Student: The target is an integrase-like protein from Flavobacteriaceae, possibly just one domain of it.

Target sequence: MRTTKTFSIQFWADTRKTKDDETLIYARITMDQKRLSICLKRKVPRELWDTETKRVLGNSLMAKQLNQYFDLAKSQLYQSYMELKAADKQLTA

Starting nanobody, numbered sequentially rather than by an antibody scheme: QVQLQESGGGLVQAGGSLRLSCAVSGSNSYFFIFGWYRQAPGKQREFVASILGPSLTDYRDSVKGRFTISRDNAKNTVYLQMNSLKPEDTAVYYCNAEGDISDDDDDLEEYWGQGTQVTVSS

The predicted pose of the binder on its target:
């Protein structure tokens, strides 16, 4: 490994878009010198969203499925980043 | 100046297959999410399929097992393979892209194609 690159994802809830006690979840993607956001188009009951752990609280099937989706999404986004960085290395001689 | 252009629509008999394509043009843009949506006349646009990253797919229940979304990053193209088509699949299909990796202003931006008509006859 010849360079260290940074990549991080943080999920967050936009409470200004809360409707019927549910809020949309977004992913903030920070990579090297860039930052962008995407909407995961998943709603979570606002009272169950833990802003400190970035997880859905509780042991319900819904909470487990949402948290599993967030784990999978983070892994997939990271893999996209790594594939792009590998392609960039191949283009530089 | 990102542009999405759908193709591959048409008229097909029930039980048939179509493959939709959505070509993305722009300065080698990479998008974290692609999706397919559809809209029949007089109805709201509805979700069909999405792919997040290389392989995290999601589907509307009524198309699971019949439709497959995929992406080819070398061609900057996303596909929707539609098998076992039914008359209720008749709609204009739109591709959607979000999360342009070249974007550095932290705004939510999504892009839509103009749509391609799919008509399934009984």
């Amino acid at each position: 490994m010849r360079t260290t690159k940074t990549f991080s994802i943080q999920f967050w809830a936009d409470t200004r878009k809360t409707k019927d006690d549910e809020t949309l979840i977004y992913a903030r993607i920070t990579m090297d010198q860039k930052r962008l956001s995407i909407c995961l188009k998943r709603k979570v009951p606002r009272e169950l969203w833990d802003t400190e752990t970035k997880r859905v609280l509780g042991n319900s099937l819904m909470a487990k499925q949402l948290n599993q989706y967030f784990d999978l999404a983070k892994s997939q986004l990271y893999q996209s980043y790594m594939e792009l960085k590998a392609a960039d290395k191949q283009l530089t001689a | 100046q990102v542009q999405l252009q759908e193709s591959g629509g048409g008229l097909v008999q029930a039980g048939g297959s179509l493959r939709l394509s959505c070509a993305v043009s722009g300065s080698n843009s990479y998008f974290f999410i692609f999706g397919w949506y559809r809209q029949a006349p007089g109805k709201q646009r509805e979700f069909v399929a999405s792919i997040l990253g290389p392989s995290l797919t999601d589907y509307r229940d009524s198309v699971k097992g019949r439709f497959t979304i995929s992406r080819d990053n070398a061609k900057n193209t996303v596909y929707l393979q539609m098998n076992s088509l039914k008359p209720e699949d008749t709609a204009v299909y739109y591709c959607n892209a979000e999360g342009d990796i070249s974007d550095d202003d932290d705004d939510l931006e999504e892009y839509w194609g103009q749509g391609t008509q799919v008509t399934v006859s009984s």

Tutor: All structures and outcomes here come from computation, not from laboratory measurement.

Student: What does Asp58→Asn/Glu98→Ile do to the nanobody?

Tutor: Asp58, in CDR2, forms a salt bridge with target Arg42. Glu98, in CDR3, bridges to target Lys41, rests on Ile38 and hydrogen-bonds to the Cys39 backbone. The mutant ranks far lower, with no reliable pose. Removing both acids facing this basic patch may be too much at once.

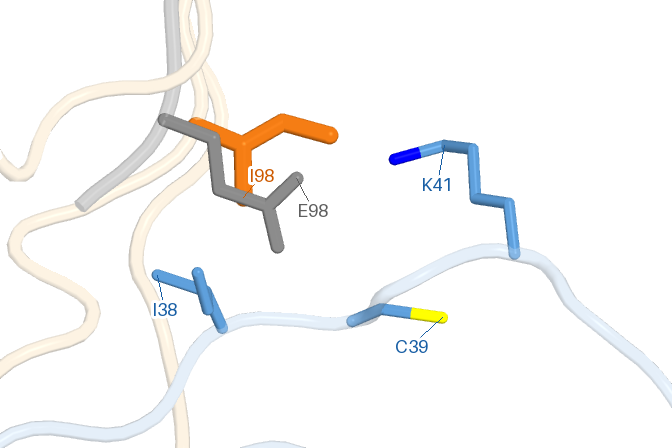
Glu98→Ile overlaid on the earlier pose near target Ile38, Cys39 and Lys41, with the old side chain gray, the new one orange and the target blue. Here and below, any dashes link polar atoms that lie close in one sampled model; a bond that most other predictions lack is treated as absent in the text.

Student: And Glu98→Ser/Asp106→Ala?

Tutor: This changes Glu98 again, along with CDR3's Asp106, which pairs with target Arg28, leans on Arg35 and hydrogen-bonds to Ser37. The ranking is essentially unchanged, so the baseline stays. Ser98 only grazes target Ile38 and Ala106 has no lasting contact, but binder Asp107 picks up hydrogen bonds to target Ser37, perhaps compensating.

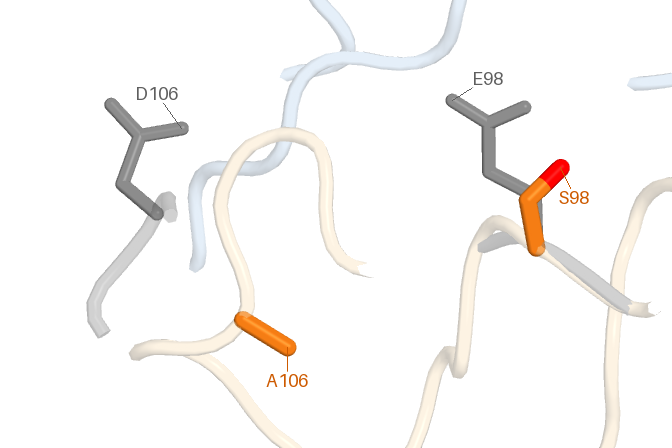
Asp106→Ala/Glu98→Ser, with the old binder overlaid on the new pose and no target residue near enough to draw.

Student: What about Asp103→Tyr/Asp106→Tyr?

Tutor: Unlike its well-connected CDR3 neighbour Asp106, Asp103 only brushes target Lys34, Arg35 and Leu36. The mutant ranks about level and is not kept. Neither ring finds a firm contact, while binder Asp105 gains a backbone hydrogen bond with target Arg35. The Asp106 salt bridge looks dispensable.

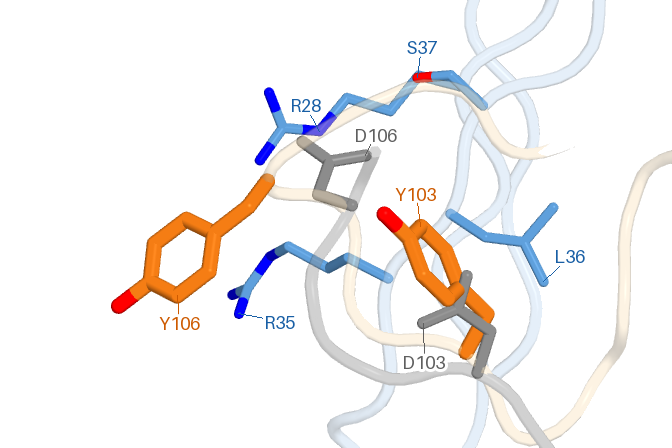
Asp106→Tyr/Asp103→Tyr beside target Arg28, Arg35, Leu36 and Ser37.

Student: How does Gly53→Asn/Pro54→Glu/Leu108→Phe fare?

Tutor: In CDR2, Gly53 skims target Gln76 and Ser80, and Pro54 rests on Gln76 and Gln79. CDR3's Leu108 lies against target Tyr26, Ser37 and Ile38. The modelled interaction gets much weaker. Asn53 hydrogen-bonds to target Gln76 and Ser80, but Glu54 has no stable contact and Phe108 loses Ile38. Binder Ser55 and Leu56 also lose their backbone bonds to target Gln76, suggesting that the glycine and proline shape the loop for this helix.

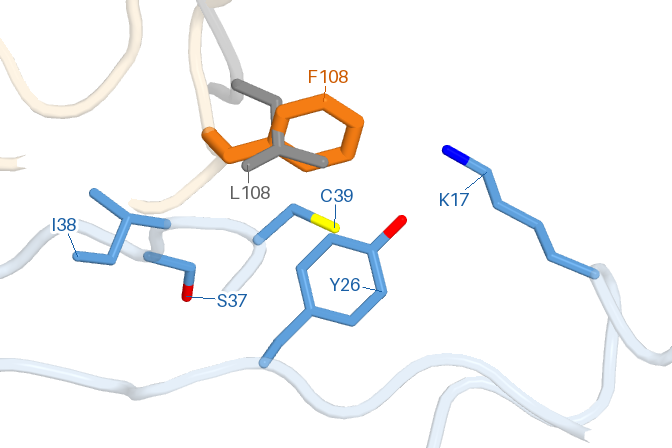
Leu108→Phe near target Tyr26, Ser37 and Ile38.

Student: What happens with Leu52→Gln/Gly53→Ser/Asp103→Ser?

Tutor: CDR2's Leu52 sits on target Ala73 and Leu77, whereas Gly53 and Asp103 make only glancing contacts. This is a far poorer predicted binder, with no dependable pose. A polar amide may suit that hydrophobic spot badly, or position 53 may lack room.

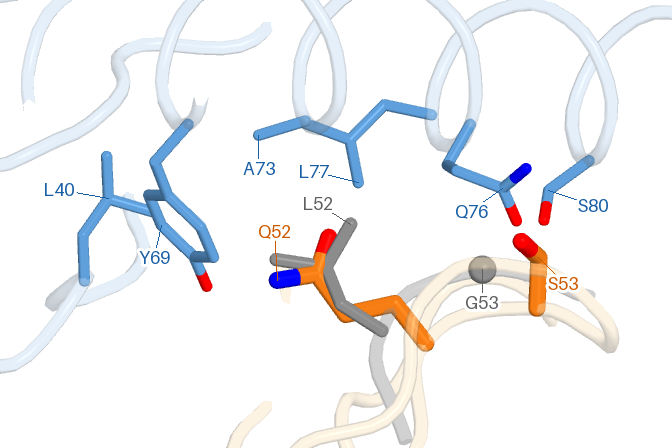
Leu52→Gln/Gly53→Ser overlaid on the earlier pose near target Ala73, Gln76, Leu77 and Ser80.

Student: And Ser102→Leu/Asp106→Ser?

Tutor: CDR3's Ser102 hardly reaches target Lys34, and Asp106 has its contacts with target Arg28, Arg35 and Ser37. The mutant ranks higher and becomes the baseline. Leu102 settles on target Leu84, Ser106 touches little, and binder Asp107 hydrogen-bonds to target Ser37, although binder Tyr30 loses its bond to target Ser80. The added hydrophobic contact may help, but neither substitution is tested alone.

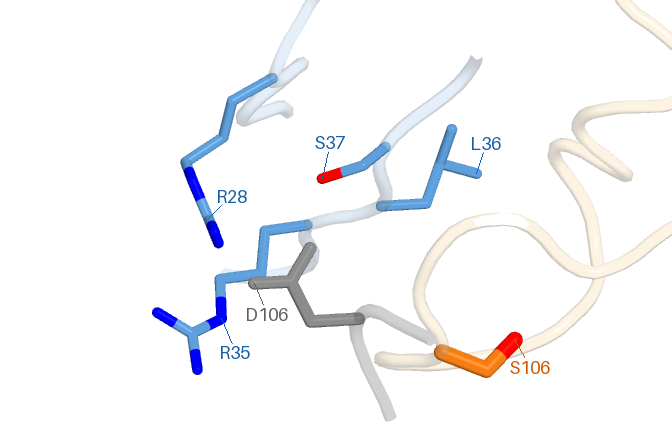
Asp106→Ser beside target Arg28, Arg35, Leu36 and Ser37.

Student: From there, what does Ile33→Leu/Asp100→Glu/Leu108→Val do?

Tutor: CDR1's Ile33 rests on target Ile38, and CDR3's Asp100 grazes Leu36. Leu108 covers target Tyr26, Ser37 and Ile38, with a backbone bond to Ser37. The modelled interaction gets weaker. Leu33 and Glu100 keep their predecessors' contacts, but Val108 has no steady partner, and binder Ile101 and Leu102 leave target Leu84. Valine may hold CDR3 against the target strand less well.

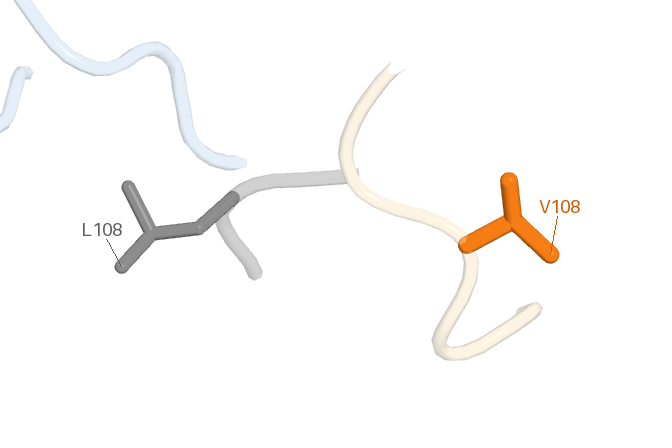
Leu108→Val, with the old binder overlaid on the new pose and no target residue within drawing range.

Student: What about Phe32→Trp/Leu56→Tyr?

Tutor: CDR1's Phe32 nestles among target Ile29, Met31, Leu36, Leu77 and Ser80. CDR2's Leu56 lies along target Tyr69, Leu72, Ala73 and Gln76. The mutant ranks much lower. Trp32 reaches target Phe7 and Ile38 but loses Leu36, and Tyr56 loses Ala73. Plenty of contact remains, so strain from the larger rings is only a guess.

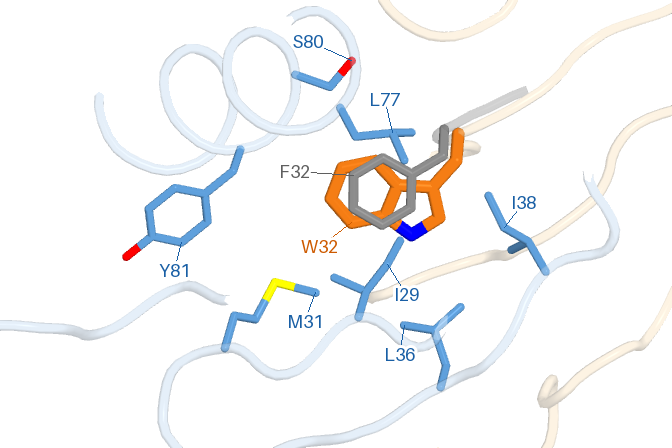
Phe32→Trp among target Ile29, Met31, Leu36, Ile38, Leu77 and Ser80.

Student: And Tyr30→Lys/Phe32→Leu/Leu52→Met?

Tutor: CDR1's Tyr30 rests on target Ser80 and Leu84 and hydrogen-bonds to Glu83. Phe32 fills its hydrophobic patch, and Leu52 covers target Ala73 and Leu77. The result is a poorer predicted binder. Lys30 keeps only target Leu84, Leu32 keeps Leu77 and Ser80, and Met52 adds Leu40. Binder Glu98 slips off target Ile38 and Cys39, so the cost may be spread across the interface.

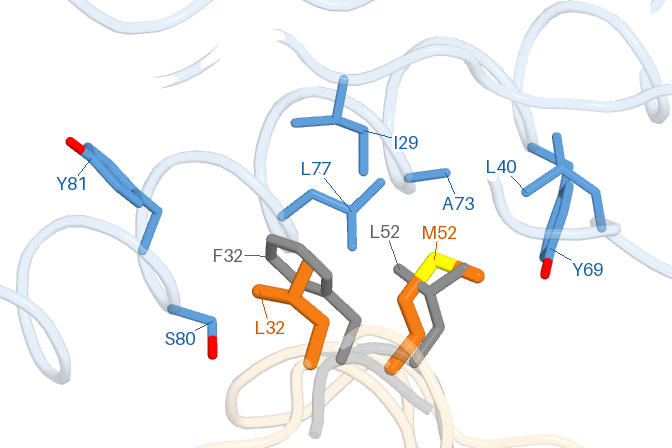
Phe32→Leu/Leu52→Met near target Ile29, Leu40, Ala73, Leu77 and Ser80.

Student: How about Phe32→Leu/Asp58→Asn/Leu108→Asp?

Tutor: Phe32 occupies that same patch, Asp58 pairs with target Arg42, and Leu108 covers target Tyr26, Ser37 and Ile38. The modelled interaction gets stronger, making this the new baseline. Leu32 touches only target Leu77. Asn58 hydrogen-bonds to target Arg42 and the Lys41 backbone and leans on Tyr69, while Asp108 takes over the bonds to target Ser37 from binder Asp107.

Binder Ile33 also gains target Leu40 and Lys41, and framework Phe47 meets Lys41. A smaller residue at 32 may let the nanobody settle toward that loop, though the credit belongs to the combination.

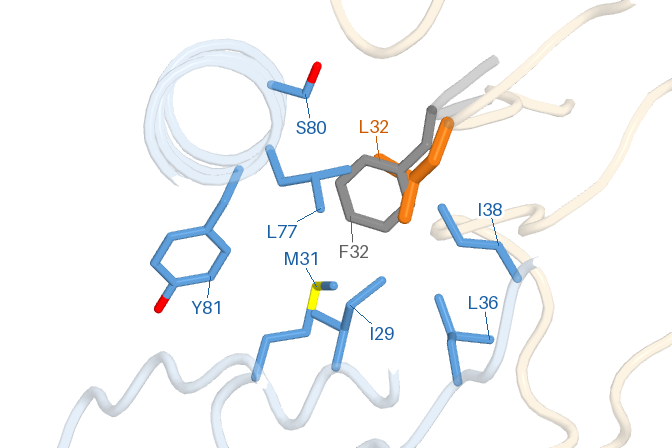
Phe32→Leu among target Ile29, Met31, Leu36, Leu77 and Ser80.

Student: What does Asn58→Gly/Asp100→Thr/Leu102→Phe do?

Tutor: Asn58 holds target Lys41, Arg42 and Tyr69. Asp100 grazes target Leu36, and Leu102 now merely brushes Lys34. The mutant ranks lower. Phe102 reaches target Leu84 and Asp88, and Thr100 changes little, but Gly58 scarcely meets Arg42. Losing the amide's hydrogen bonds plausibly loosens CDR2, where Leu56 also drops its backbone bond to target Gln76.

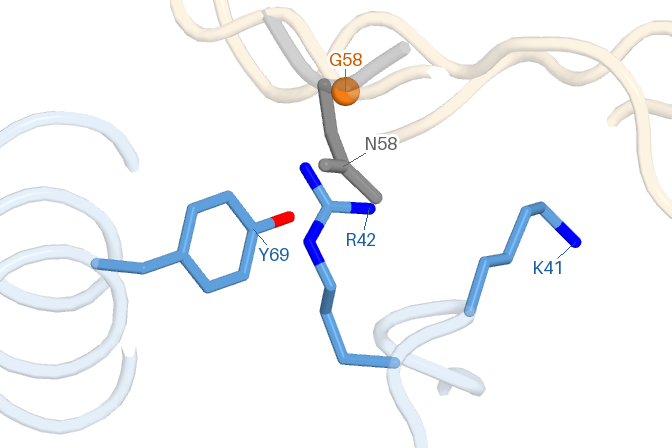
Asn58→Gly beside target Lys41, Arg42 and Tyr69.

Student: And Leu32→Phe/Leu52→Ile/Asp108→Leu?

Tutor: Leu32 touches target Leu77, Leu52 sits on Ala73 and Leu77, and Asp108 hydrogen-bonds to Ser37. This is a much poorer predicted binder. Phe32 and Leu108 recover their earlier contacts, but Ile52 loses target Ala73. Binder Ile33 and Phe47 also come away from the target's Leu40–Lys41 loop, suggesting that this loop matters more than filling the patch around position 32.

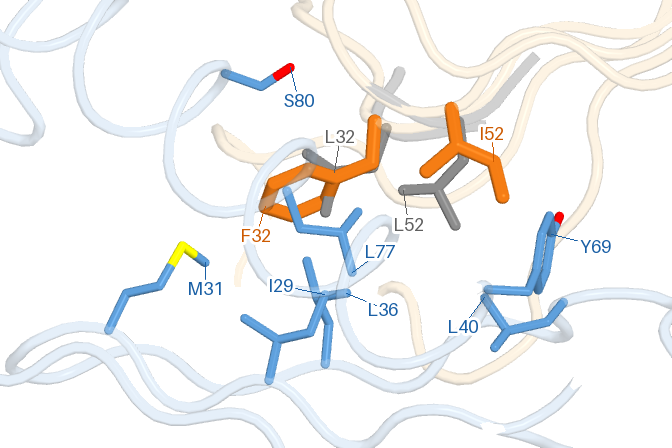
Leu32→Phe/Leu52→Ile near target Ile29, Met31, Leu36, Leu40 and Leu77.

Student: What about Tyr30→Val/Leu32→Thr/Leu102→Asp?

Tutor: Tyr30 rests on target Ser80, Leu32 on Leu77, and Leu102 is just within reach of Lys34. The modelled interaction gets far weaker. Val30 stays on target Ser80 and adds a backbone bond, but Thr32 and Asp102 make no persistent contact, and binder Ser55 loses its bonds to target Gln76. Threonine may be too short and polar to cover target Leu77.

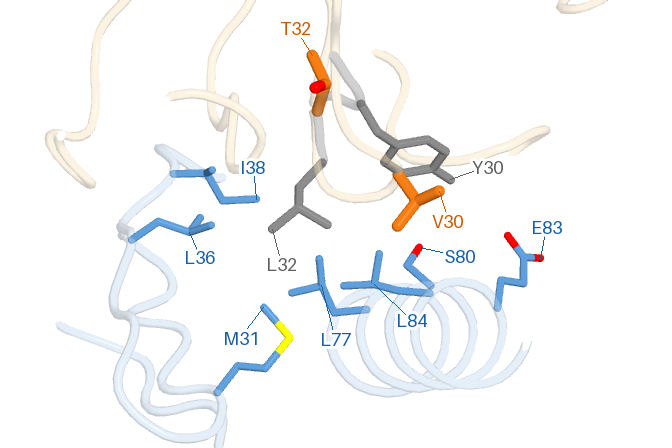
Leu32→Thr/Tyr30→Val near target Met31, Leu77, Ser80, Glu83 and Leu84.

Student: How does Leu32→Ile/Gly35→Asp fare?

Tutor: Leu32 contacts target Leu77, and Gly35, at the end of CDR1, lies just beside target Lys41. The mutant ranks far lower. Ile32 keeps target Leu77 and adds Ile38, and Asp35 forms a salt bridge with Lys41. Yet binder Ile33, Ser50 and Asn58 lose contacts with that lysine, so the aspartate may take up room it needs.

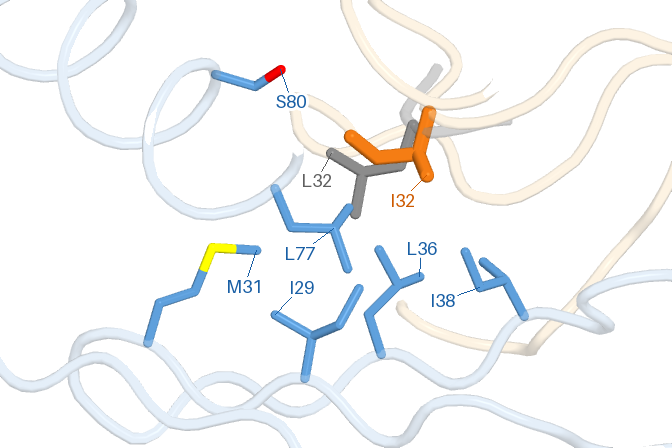
Leu32→Ile among target Ile29, Met31, Leu36, Ile38 and Leu77.

Student: And Ile33→Tyr/Gly35→Asp/Ser106→Gly?

Tutor: Ile33 spans target Ile38, Leu40 and Lys41, Gly35 borders Lys41, and Ser106 skims Arg35. The outcome is a far poorer predicted binder. Tyr33 loses target Leu40, and Gly106 changes little. Asp35 again bridges to target Lys41, while binder Tyr37, Phe47 and Ser50 stop packing against it. Both Asp35 mutants trade a snug fit for a charge pair, apparently at a loss, though each has other substitutions.

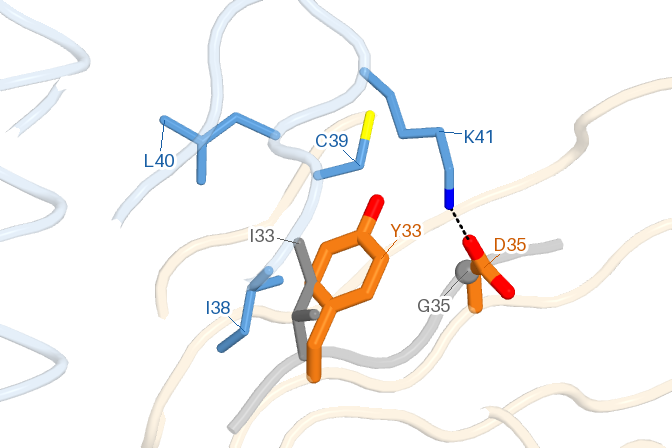
Ile33→Tyr/Gly35→Asp beside target Ile38, Cys39, Leu40 and Lys41.

Student: What happens with Ser55→Asp/Glu98→Leu/Leu102→Met?

Tutor: CDR2's Ser55 hydrogen-bonds to target Gln76 through both backbone and side chain. Glu98 engages target Ile38, Cys39 and Lys41, while Leu102 hardly meets Lys34. The mutant ranks much lower and yields no trustworthy pose. The Ile98 mutant also lacks one, whereas the Ser98 mutant holds level, so a hydrophobic side chain may sit badly beside the lysine's charge.

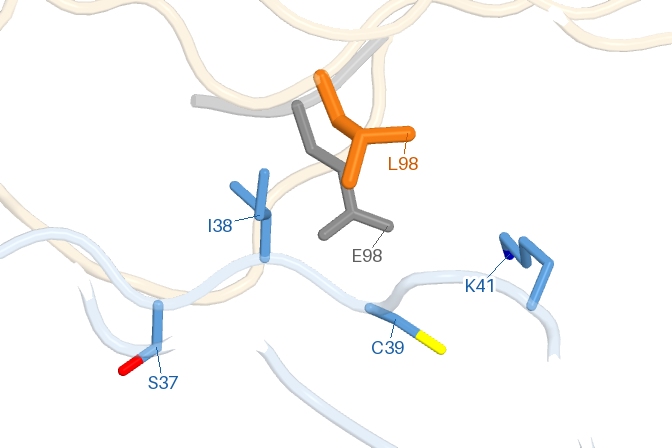
Glu98→Leu near target Ser37, Ile38, Cys39 and Lys41.

Student: What about Ser55→Asp/Leu102→Glu/Asp108→Asn?

Tutor: Ser55 grips target Gln76, Leu102 brushes Lys34, and Asp108 bonds to the backbone and side chain of Ser37. The modelled interaction gets weaker. Asp55 keeps a hydrogen bond to target Gln76, but the backbone bonds from binder positions 55 and 56 go. Glu102 touches little, and Asn108 leaves target Ser37 for Tyr26. Loosening either polar anchor could explain the drop.

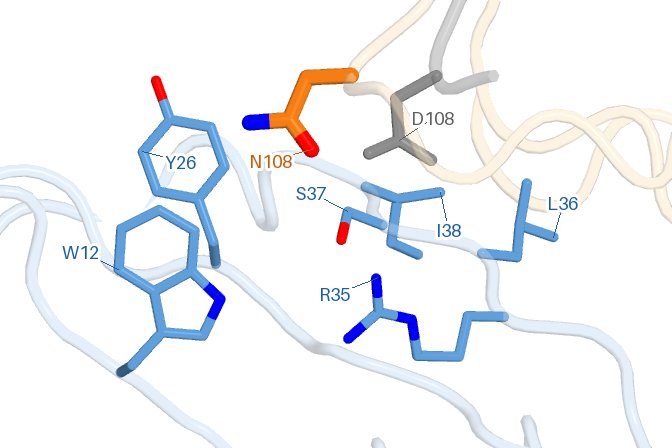
Asp108→Asn near target Tyr26, Ser37 and Ile38.

Student: And Leu32→Val/Asn58→Asp?

Tutor: Leu32 rests on target Leu77, and Asn58 engages Lys41, Arg42 and Tyr69. The mutant ranks far lower. Val32 touches target Ile38 and Leu77, while Asp58 regains the Arg42 salt bridge but loses the Lys41 backbone bond. Binder Ile33 and Tyr37 lose their packing on that loop too. Asparagine can donate a side-chain hydrogen bond where aspartate cannot, which may matter, although valine could share the blame.

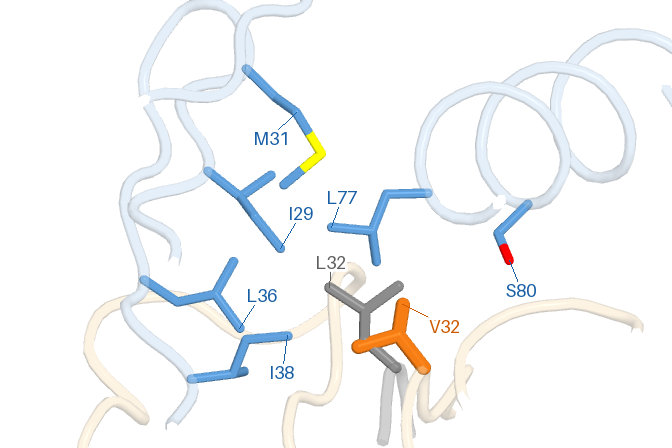
Leu32→Val among target Ile29, Met31, Leu36, Ile38 and Leu77.

Student: Which design is best overall?

Tutor: The one combining Ser102→Leu/Asp106→Ser with Phe32→Leu/Asp58→Asn/Leu108→Asp. It ranks far higher than the starting nanobody, and its interface is predicted with confidence.

Its sequence is: QVQLQESGGGLVQAGGSLRLSCAVSGSNSYFLIFGWYRQAPGKQREFVASILGPSLTNYRDSVKGRFTISRDNAKNTVYLQMNSLKPEDTAVYYCNAEGDILDDDSDDEEYWGQGTQVTVSS

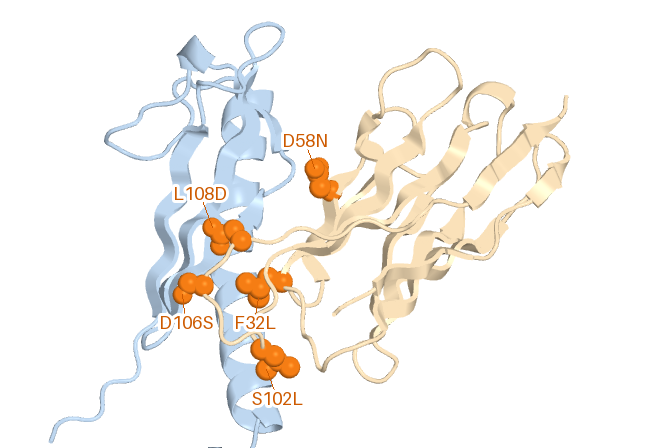
The whole final complex, with the target pale blue, the binder pale orange and side chains that differ from the start as orange spheres.

Student: So what does this target want from a binder?

Tutor: The predictions favor a close fit around target Lys41. Binder Ile33, Tyr37, Phe47 and Ser50 pack against it, Tyr37, Asn96 and Glu98 supply polar partners, and Gly35 leaves room. Nearby, binder Asn58 bonds to target Arg42 and the Lys41 backbone.

Along the target helix, they favor binder leucines at 32, 52 and 56 for the surface around target Ala73 and Leu77, with binder Gly53, Pro54 and Ser55 apparently shaping CDR2 to bond with target Gln76. In CDR3, Ile101 covers target Met31, Leu36 and Leu84, and Asp108 accepts hydrogen bonds from target Ser37. Binder position 106 needs no charge.

They disfavor a reshaped CDR2 turn, hydrophobic residues at binder position 98, aspartate at 35, and bulky or β-branched residues at 32. Those lessons are tentative, since every mutant combines substitutions, but a new salt bridge repeatedly fails to make up for lost packing around target Lys41.